# Design review of a minibinder against a CinA family protein

The target was a bacterial CinA family protein.

Target sequence: MEEPRARAVLEACRARGLMLATAESCTGGLVSGALTAIPGSSDVVDRGFVTYSYPAKTDMLGVPQAMLAEHGAVSEPVARAMAEGALARSGAGVSVAVTGVAGPGASEAKPEGLVHFAAARHGHPTRHKEIRFGALGRDAVRARSVAAALTLLLEILAEE

Starting binder sequence: SPALRMLRRRKRELIRQIIELLYQHDRGEINDEEFMRKVEAVLVKLRAVIEEEARVKAEEAAMQ

Backbone model:
Amino acid sequence: MEEPRARAVLEACRARGLMLATAESCTGGLVSGALTAIPGSSDVVDRGFVTYSYPAKTDMLGVPQAMLAEHGAVSEPVARAMAEGALARSGAGVSVAVTGVAGPGASEAKPEGLVHFAAARHGHPTRHKEIRFGALGRDAVRARSVAAALTLLLEILAEE
Amino acid sequence: SPALRMLRRRKRELIRQIIELLYQHDRGEINDEEFMRKVEAVLVKLRAVIEEEARVKAEEAAMQ
């Protein structure tokens, strides 16, 4: 159920006086879509970056090419760089990044269902989470990733 | 201000209650209907605290 999670994120942003940005790869804009489906979300949602290719991650979010070459897009360093890039290149005070293997099958020697998440907030350490969903199917991995991204946002919004 | 600090603490507490409900739902401990009902109840309280904080900030700013 994405709607209660999305509403909670929007209210938490309002509670903090923060605008929000997303940086999505495998979810294709679904995190931003879940948030913007809630009426009134425009007072919180600044923008969404959908960076499916390696060049897009560099061009739009400033993810270093060397980092992508060394770790691959589905990795903790890249997830952190995506979240921090979204924060730096927007009007947002909080951001979330999602990069993973939705399937079917493995990609770049990473197993199906491996997804890295990061949330960034000005003045706070960037949070990271790695989840191995397994071979749930592409739609299920993407849907679970949206829920996990929204939860991670709530966690960083709960920090002092 | 002690009033604003109390309201900010209350906001954090309510956000953490929502997070716990998300974890319970993810673990299958509560169903969709119970999850939606409980999250909505906490969101109502959170909105009220946000609104009260705005009122207190305006009052304290007016007293400069």

Every structure and every effect on binding described here was computed, and none was measured.

## Helix 2 and the middle of helix 1

The first candidate changed binder glutamate 51 to alanine, at a helix 2 position with no steady target contact. Against the starting design, the predicted advantage went to the candidate, and the change was kept. Ala51 made no steady contact either, but binder Arg47 traded its salt bridge with target Glu11 for packing and no longer sat near target Arg14. Relief of that repulsion may have helped.

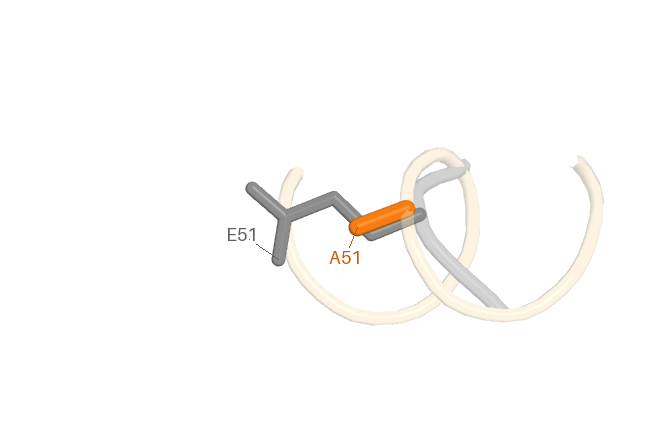
Glutamate 51 to alanine, with the old side chain gray and the new one orange; target residues, blue in other close-ups, are too distant to be drawn. Dashes in these pictures mark polar contacts in a single prediction; the text counts only contacts that most of the models share.

Binder valine 39, which rested against target Pro4 from helix 2, was changed to threonine. Predicted affinity fell. Thr39 still met Pro4, but binder Met36 lost its contact with that proline. Threonine has nearly the shape of valine, so the likely cost was a hydroxyl beside a nonpolar ring.

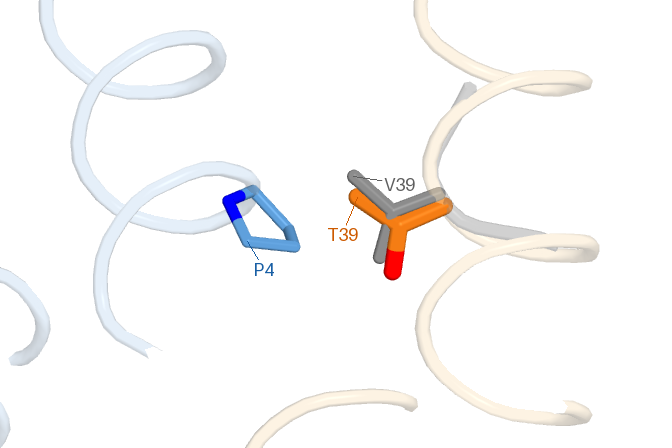
Valine 39 to threonine, with target Pro4.

Changing isoleucine 15 to aspartate replaced a helix 1 side chain nestled against target Ala12 and Ala158. This candidate was modelled as a far looser binder than the best design so far. Asp15 formed a salt bridge with target Arg16, which apparently could not repay the lost hydrophobic packing.

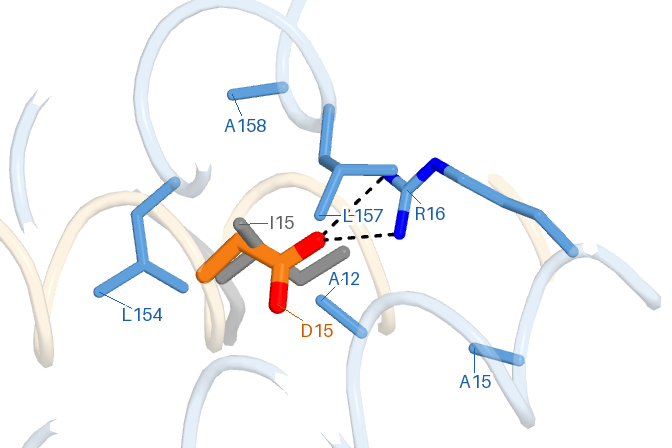
Isoleucine 15 to aspartate, with target Ala12, Arg16 and Ala158.

Binder leucine 43, lying across target Arg7, Ala8 and Glu11 from helix 2, was changed to alanine. The computed outcome was a large loss in binding. Ala43 had no steady target contact, probably because a methyl group was too short to span the gap.

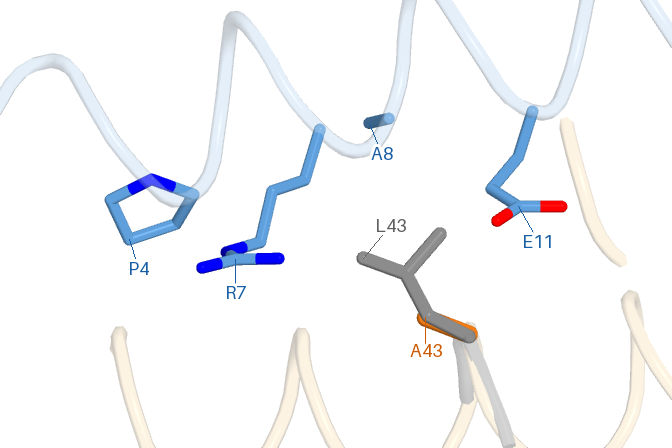
Leucine 43 to alanine, with target Arg7, Ala8 and Glu11.

## Binder arginines facing target glutamates

On helix 1, arginine 12 lay against target Glu160 and was changed to serine. The binding prediction favored this candidate over the best design so far, and Ser12 was carried forward. It hydrogen-bonded to target Arg16 and the backbone of target Ala158, while binder Ile15 gained contact with target Leu154. A small, neutral side chain may have let the helix settle better, even though binder Lys11 now sat near the like-charged target Arg16.

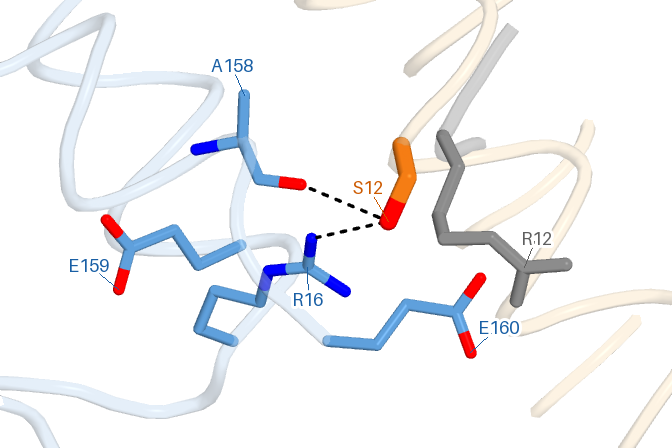
Arginine 12 to serine, with target Arg16, Ala158 and Glu160.

Arginine 47 to histidine altered a helix 2 residue that leaned on target Glu11. With it introduced, modelled affinity dropped. His47 only grazed Glu11, and binder Val39 lost contact with target Pro4. The shorter, mostly uncharged ring was probably a poorer partner for the glutamate.

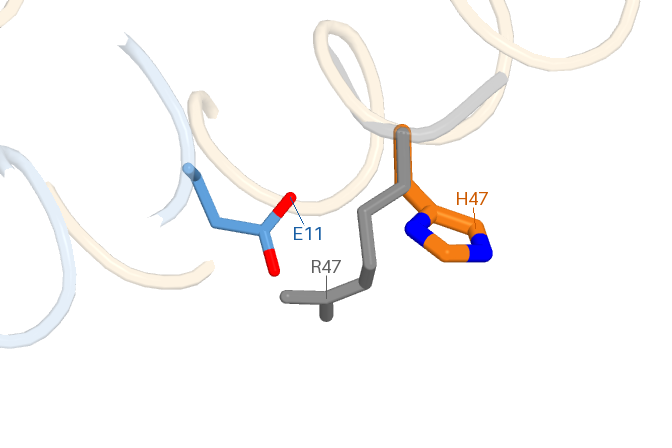
Arginine 47 to histidine, with target Glu11.

Binder arginine 9, which only brushed target Glu160 from helix 1, was changed to histidine. The candidate was predicted to bind about as tightly as the best design so far and was not kept. His9 hydrogen-bonded to Glu160 and binder Ile50 reached target Glu11, but a bond to a presumably mobile chain end may be worth little.

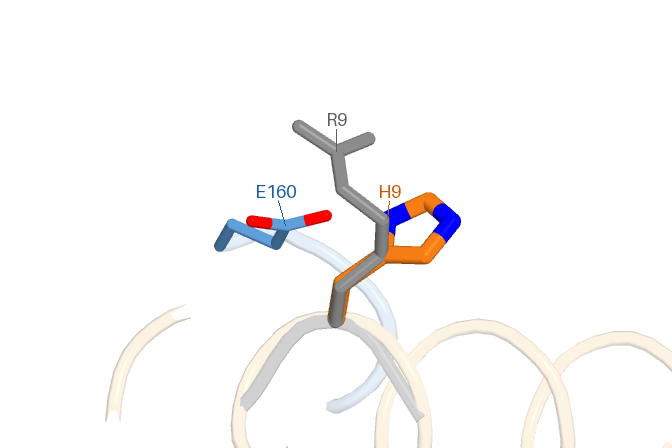
Arginine 9 to histidine, with target Glu160.

## Around target Pro4, Arg7 and Glu155

On helix 2, phenylalanine 35 sat against target Pro4 and was changed to histidine. Computed binding showed no real difference, so Phe35 stayed. His35 kept the proline contact, suggesting that either ring could serve. Elsewhere, binder Glu40 gained a salt bridge with target Arg7, and binder Leu22 lost contact with target Thr151.

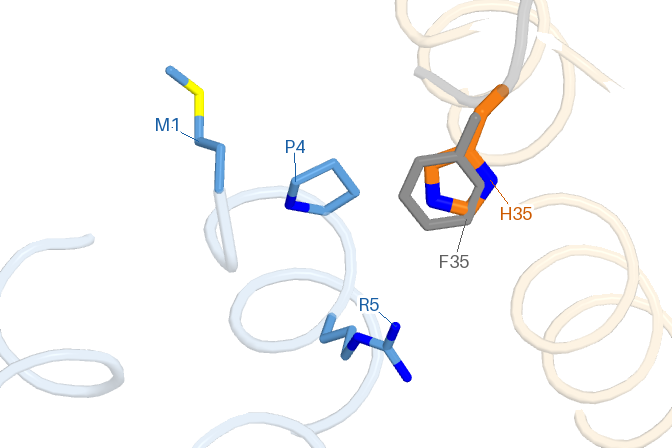
Phenylalanine 35 to histidine, with target Met1, Pro4 and Arg5.

Glutamate 40 to aspartate shortened a helix 2 side chain in marginal contact with target Arg7. Against the best design so far, predicted binding was a tie, and Glu40 remained. Asp40 formed a salt bridge with Arg7, while binder Leu22 met target Leu154 and binder Phe35 met target Arg5. These added contacts did not explain the tie.

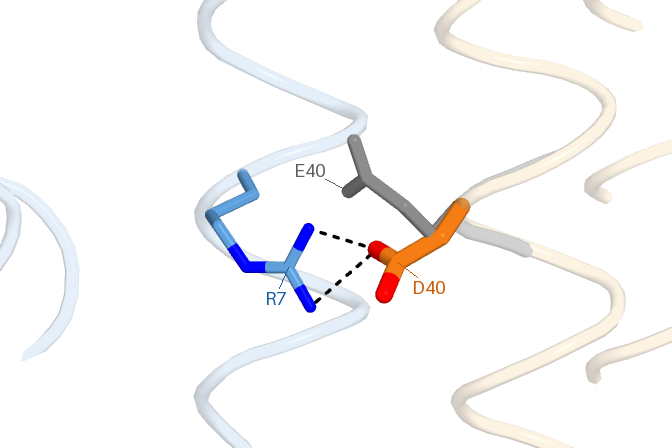
Glutamate 40 to aspartate, with target Arg7.

Binder tyrosine 23, hydrogen-bonded from helix 1 to target Glu155, was changed to tryptophan. Expected affinity held steady, and the change was set aside. Trp23 scarcely reached Glu155, and binder Asp32 lost contact with target Met1. The tyrosine's hydrogen bond therefore seemed dispensable.

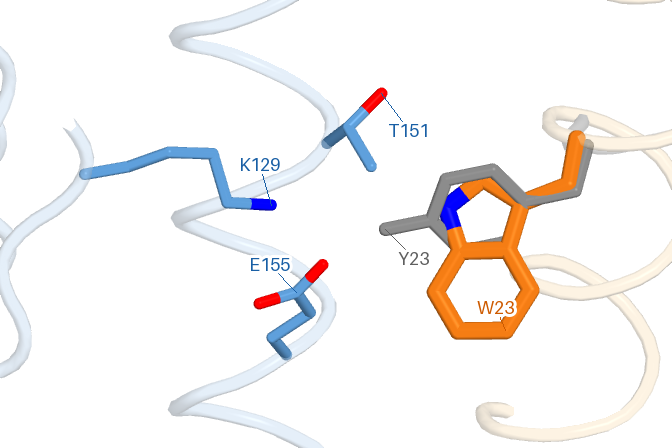
Tyrosine 23 to tryptophan, with target Lys129, Thr151 and Glu155.

Tyrosine 23 to arginine replaced the same partner of target Glu155. This binder was modelled as about equal in affinity to the best design so far, which kept Tyr23. Arg23 formed a salt bridge with Glu155, binder Glu40 paired with target Arg7, and binder Val39 came away from target Pro4. Competition from water may have left the new charge pairs with little net value.

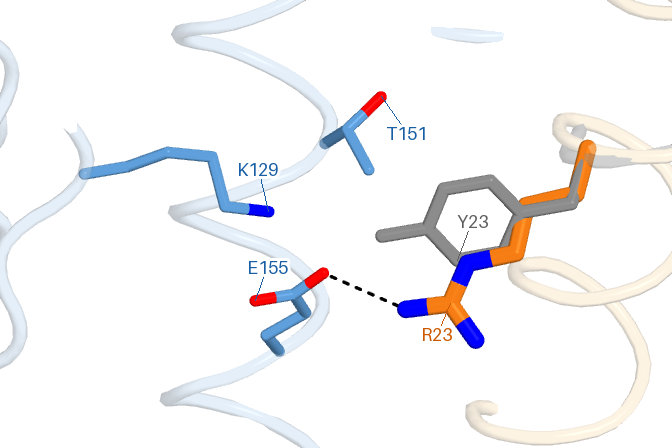
Tyrosine 23 to arginine, with target Lys129, Thr151 and Glu155.

## Along binder helix 1

Binder isoleucine 15, by now in contact with target Ala12, Leu154 and Ala158, was changed to glutamine. The predicted result was a large loss in binding. Gln15 hydrogen-bonded to the backbone of target Leu157, but the isoleucine's packing vanished, as did the bonds from binder Ser12 to target Arg16 and Ala158. New contacts by binder Leu22, Phe35 and Glu40 did not compensate. Since neutral glutamine fared as aspartate had, the likely problem was polarity rather than charge alone.

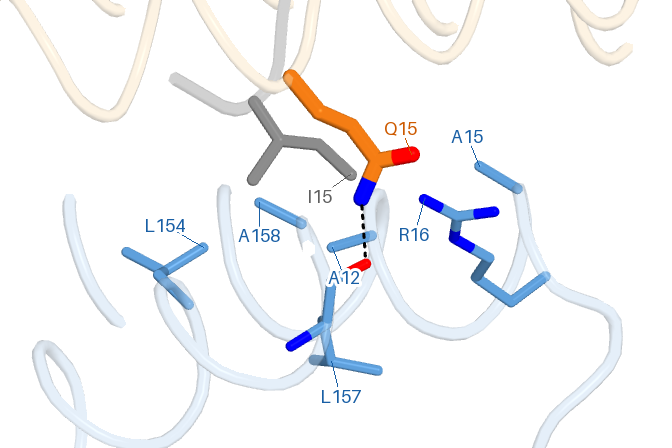
Isoleucine 15 to glutamine, with target Ala12, Leu154, Leu157 and Ala158.

Binder arginine 8, in glancing contact with target Arg16, was changed to lysine. Neither this candidate nor the best design so far had a predicted edge, so Arg8 stayed. Lys8 touched Arg16 just as lightly, and binder Val39 lost contact with target Pro4. Exchanging positive side chains at the rim probably mattered little.

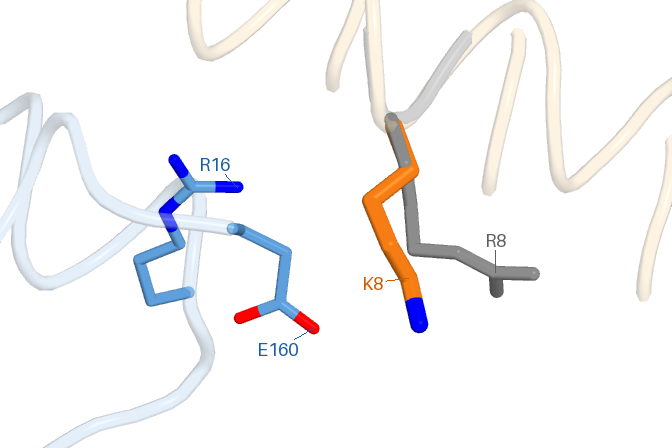
Arginine 8 to lysine, with target Arg16 and Glu160.

Leucine 22 to alanine trimmed a binder side chain that lay against target Arg5 and Thr151. Computed affinity rose, and Ala22 joined Ser12 and Ala51 in the best design so far. It still touched Arg5 and now hydrogen-bonded to it through the binder backbone. Binder His25 also gained a hydrogen bond to that arginine, and binder Phe35 packed against it. The smaller residue plausibly made room for Arg5 to settle into the binder.

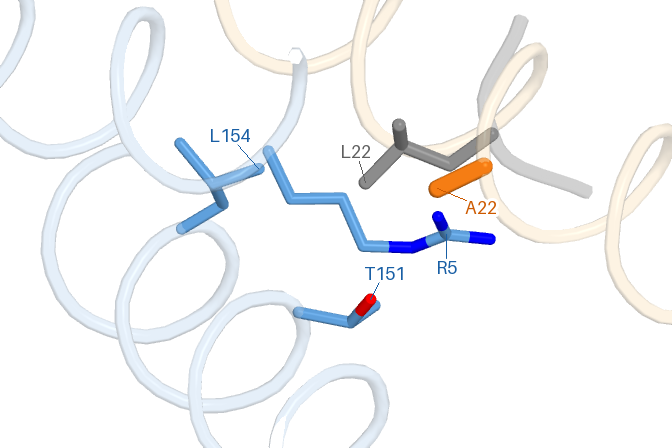
Leucine 22 to alanine, with target Arg5, Thr151 and Leu154.

## Opposite the target's first helix

Binder arginine 47, resting on target Glu11, was changed to lysine. The candidate was expected to bind about as tightly as the best design so far and was not adopted. Lys47 kept the Glu11 contact, though its charge came near target Arg7. Taken with the histidine result, this suggested a preference for a long, positive side chain.

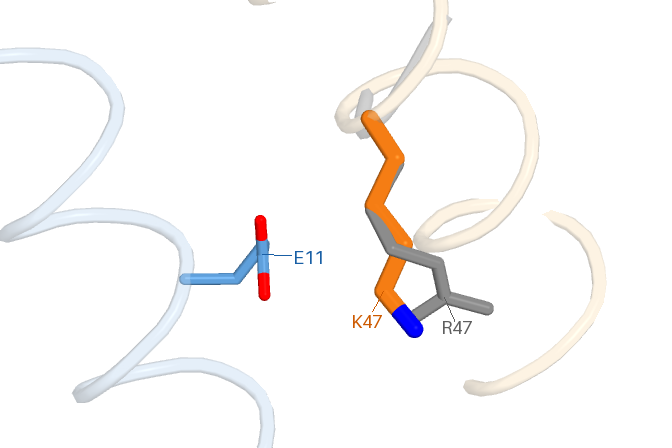
Arginine 47 to lysine, with target Glu11.

Leucine 43 to lysine replaced the binder residue covering target Arg7, Ala8 and Glu11. The modelled effect on binding was a large loss. Lys43 still touched Arg7 and Glu11, but it left Ala8 and put a positive charge beside Arg7. Binder Ala22, Met36 and Val39 also lost packing contacts. Alanine had lacked reach and lysine brought charge, so the site apparently needed nonpolar bulk.

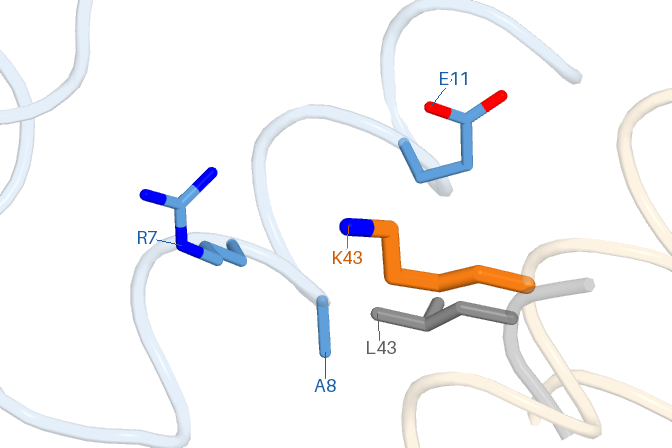
Leucine 43 to lysine, with target Arg7, Ala8 and Glu11.

Binder histidine 25, hydrogen-bonded from helix 1 to target Arg5, was changed to aspartate. Predicted binding tied with the best design so far, and His25 stayed. Asp25 lay against Arg5 and formed a salt bridge with it, perhaps adding little because binder Asp26 already paired with that charge.

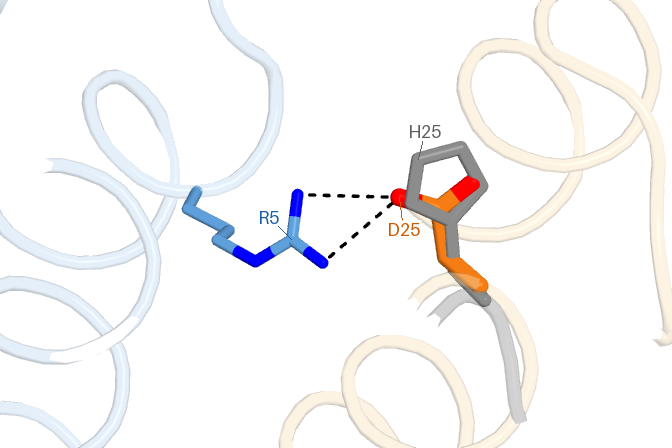
Histidine 25 to aspartate, with target Arg5.

## The whole interface

The best design overall carried arginine 12 to serine, leucine 22 to alanine and glutamate 51 to alanine. It was predicted to bind far better than the start, and its interface was modelled with confidence.

Final binder sequence: SPALRMLRRRKSELIRQIIELAYQHDRGEINDEEFMRKVEAVLVKLRAVIAEEARVKAEEAAMQ

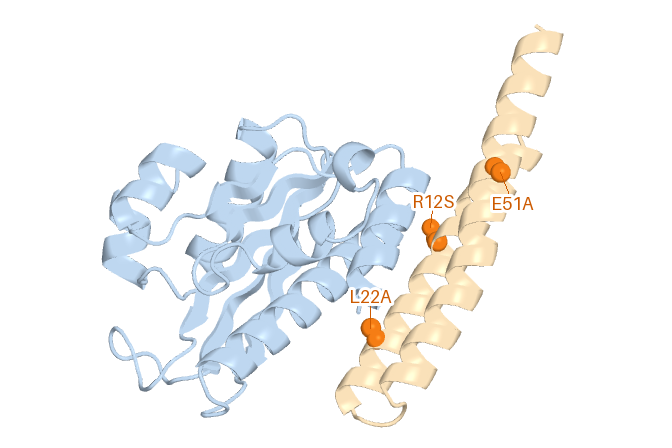
The final complex, with the target pale blue, the binder pale orange and side chains that differ from the start as orange spheres.

The predictions favored a binder anchored by sizeable hydrophobic side chains: Ile15 against target Ala12, Leu154 and Ala158, and Leu43 across target Arg7, Ala8 and Glu11. In support, they preferred nonpolar valine at binder position 39, beside target Pro4, and arginine or lysine at 47, beside target Glu11.

Small residues were favored at binder positions 12 and 22, where serine and alanine came with new hydrogen bonds to target Arg16 and Arg5, respectively. Alanine was also preferred at 51, probably for an indirect reason. Binder positions 8, 9, 23, 25, 35 and 40 tolerated the changes tried without benefiting from them.

The predictions argued most strongly against a polar residue at binder position 15 and a tiny or positive one at 43, and also against threonine at 39 and histidine at 47. No candidate that added a salt bridge improved computed binding, so they gave no support for trading hydrophobic packing for one.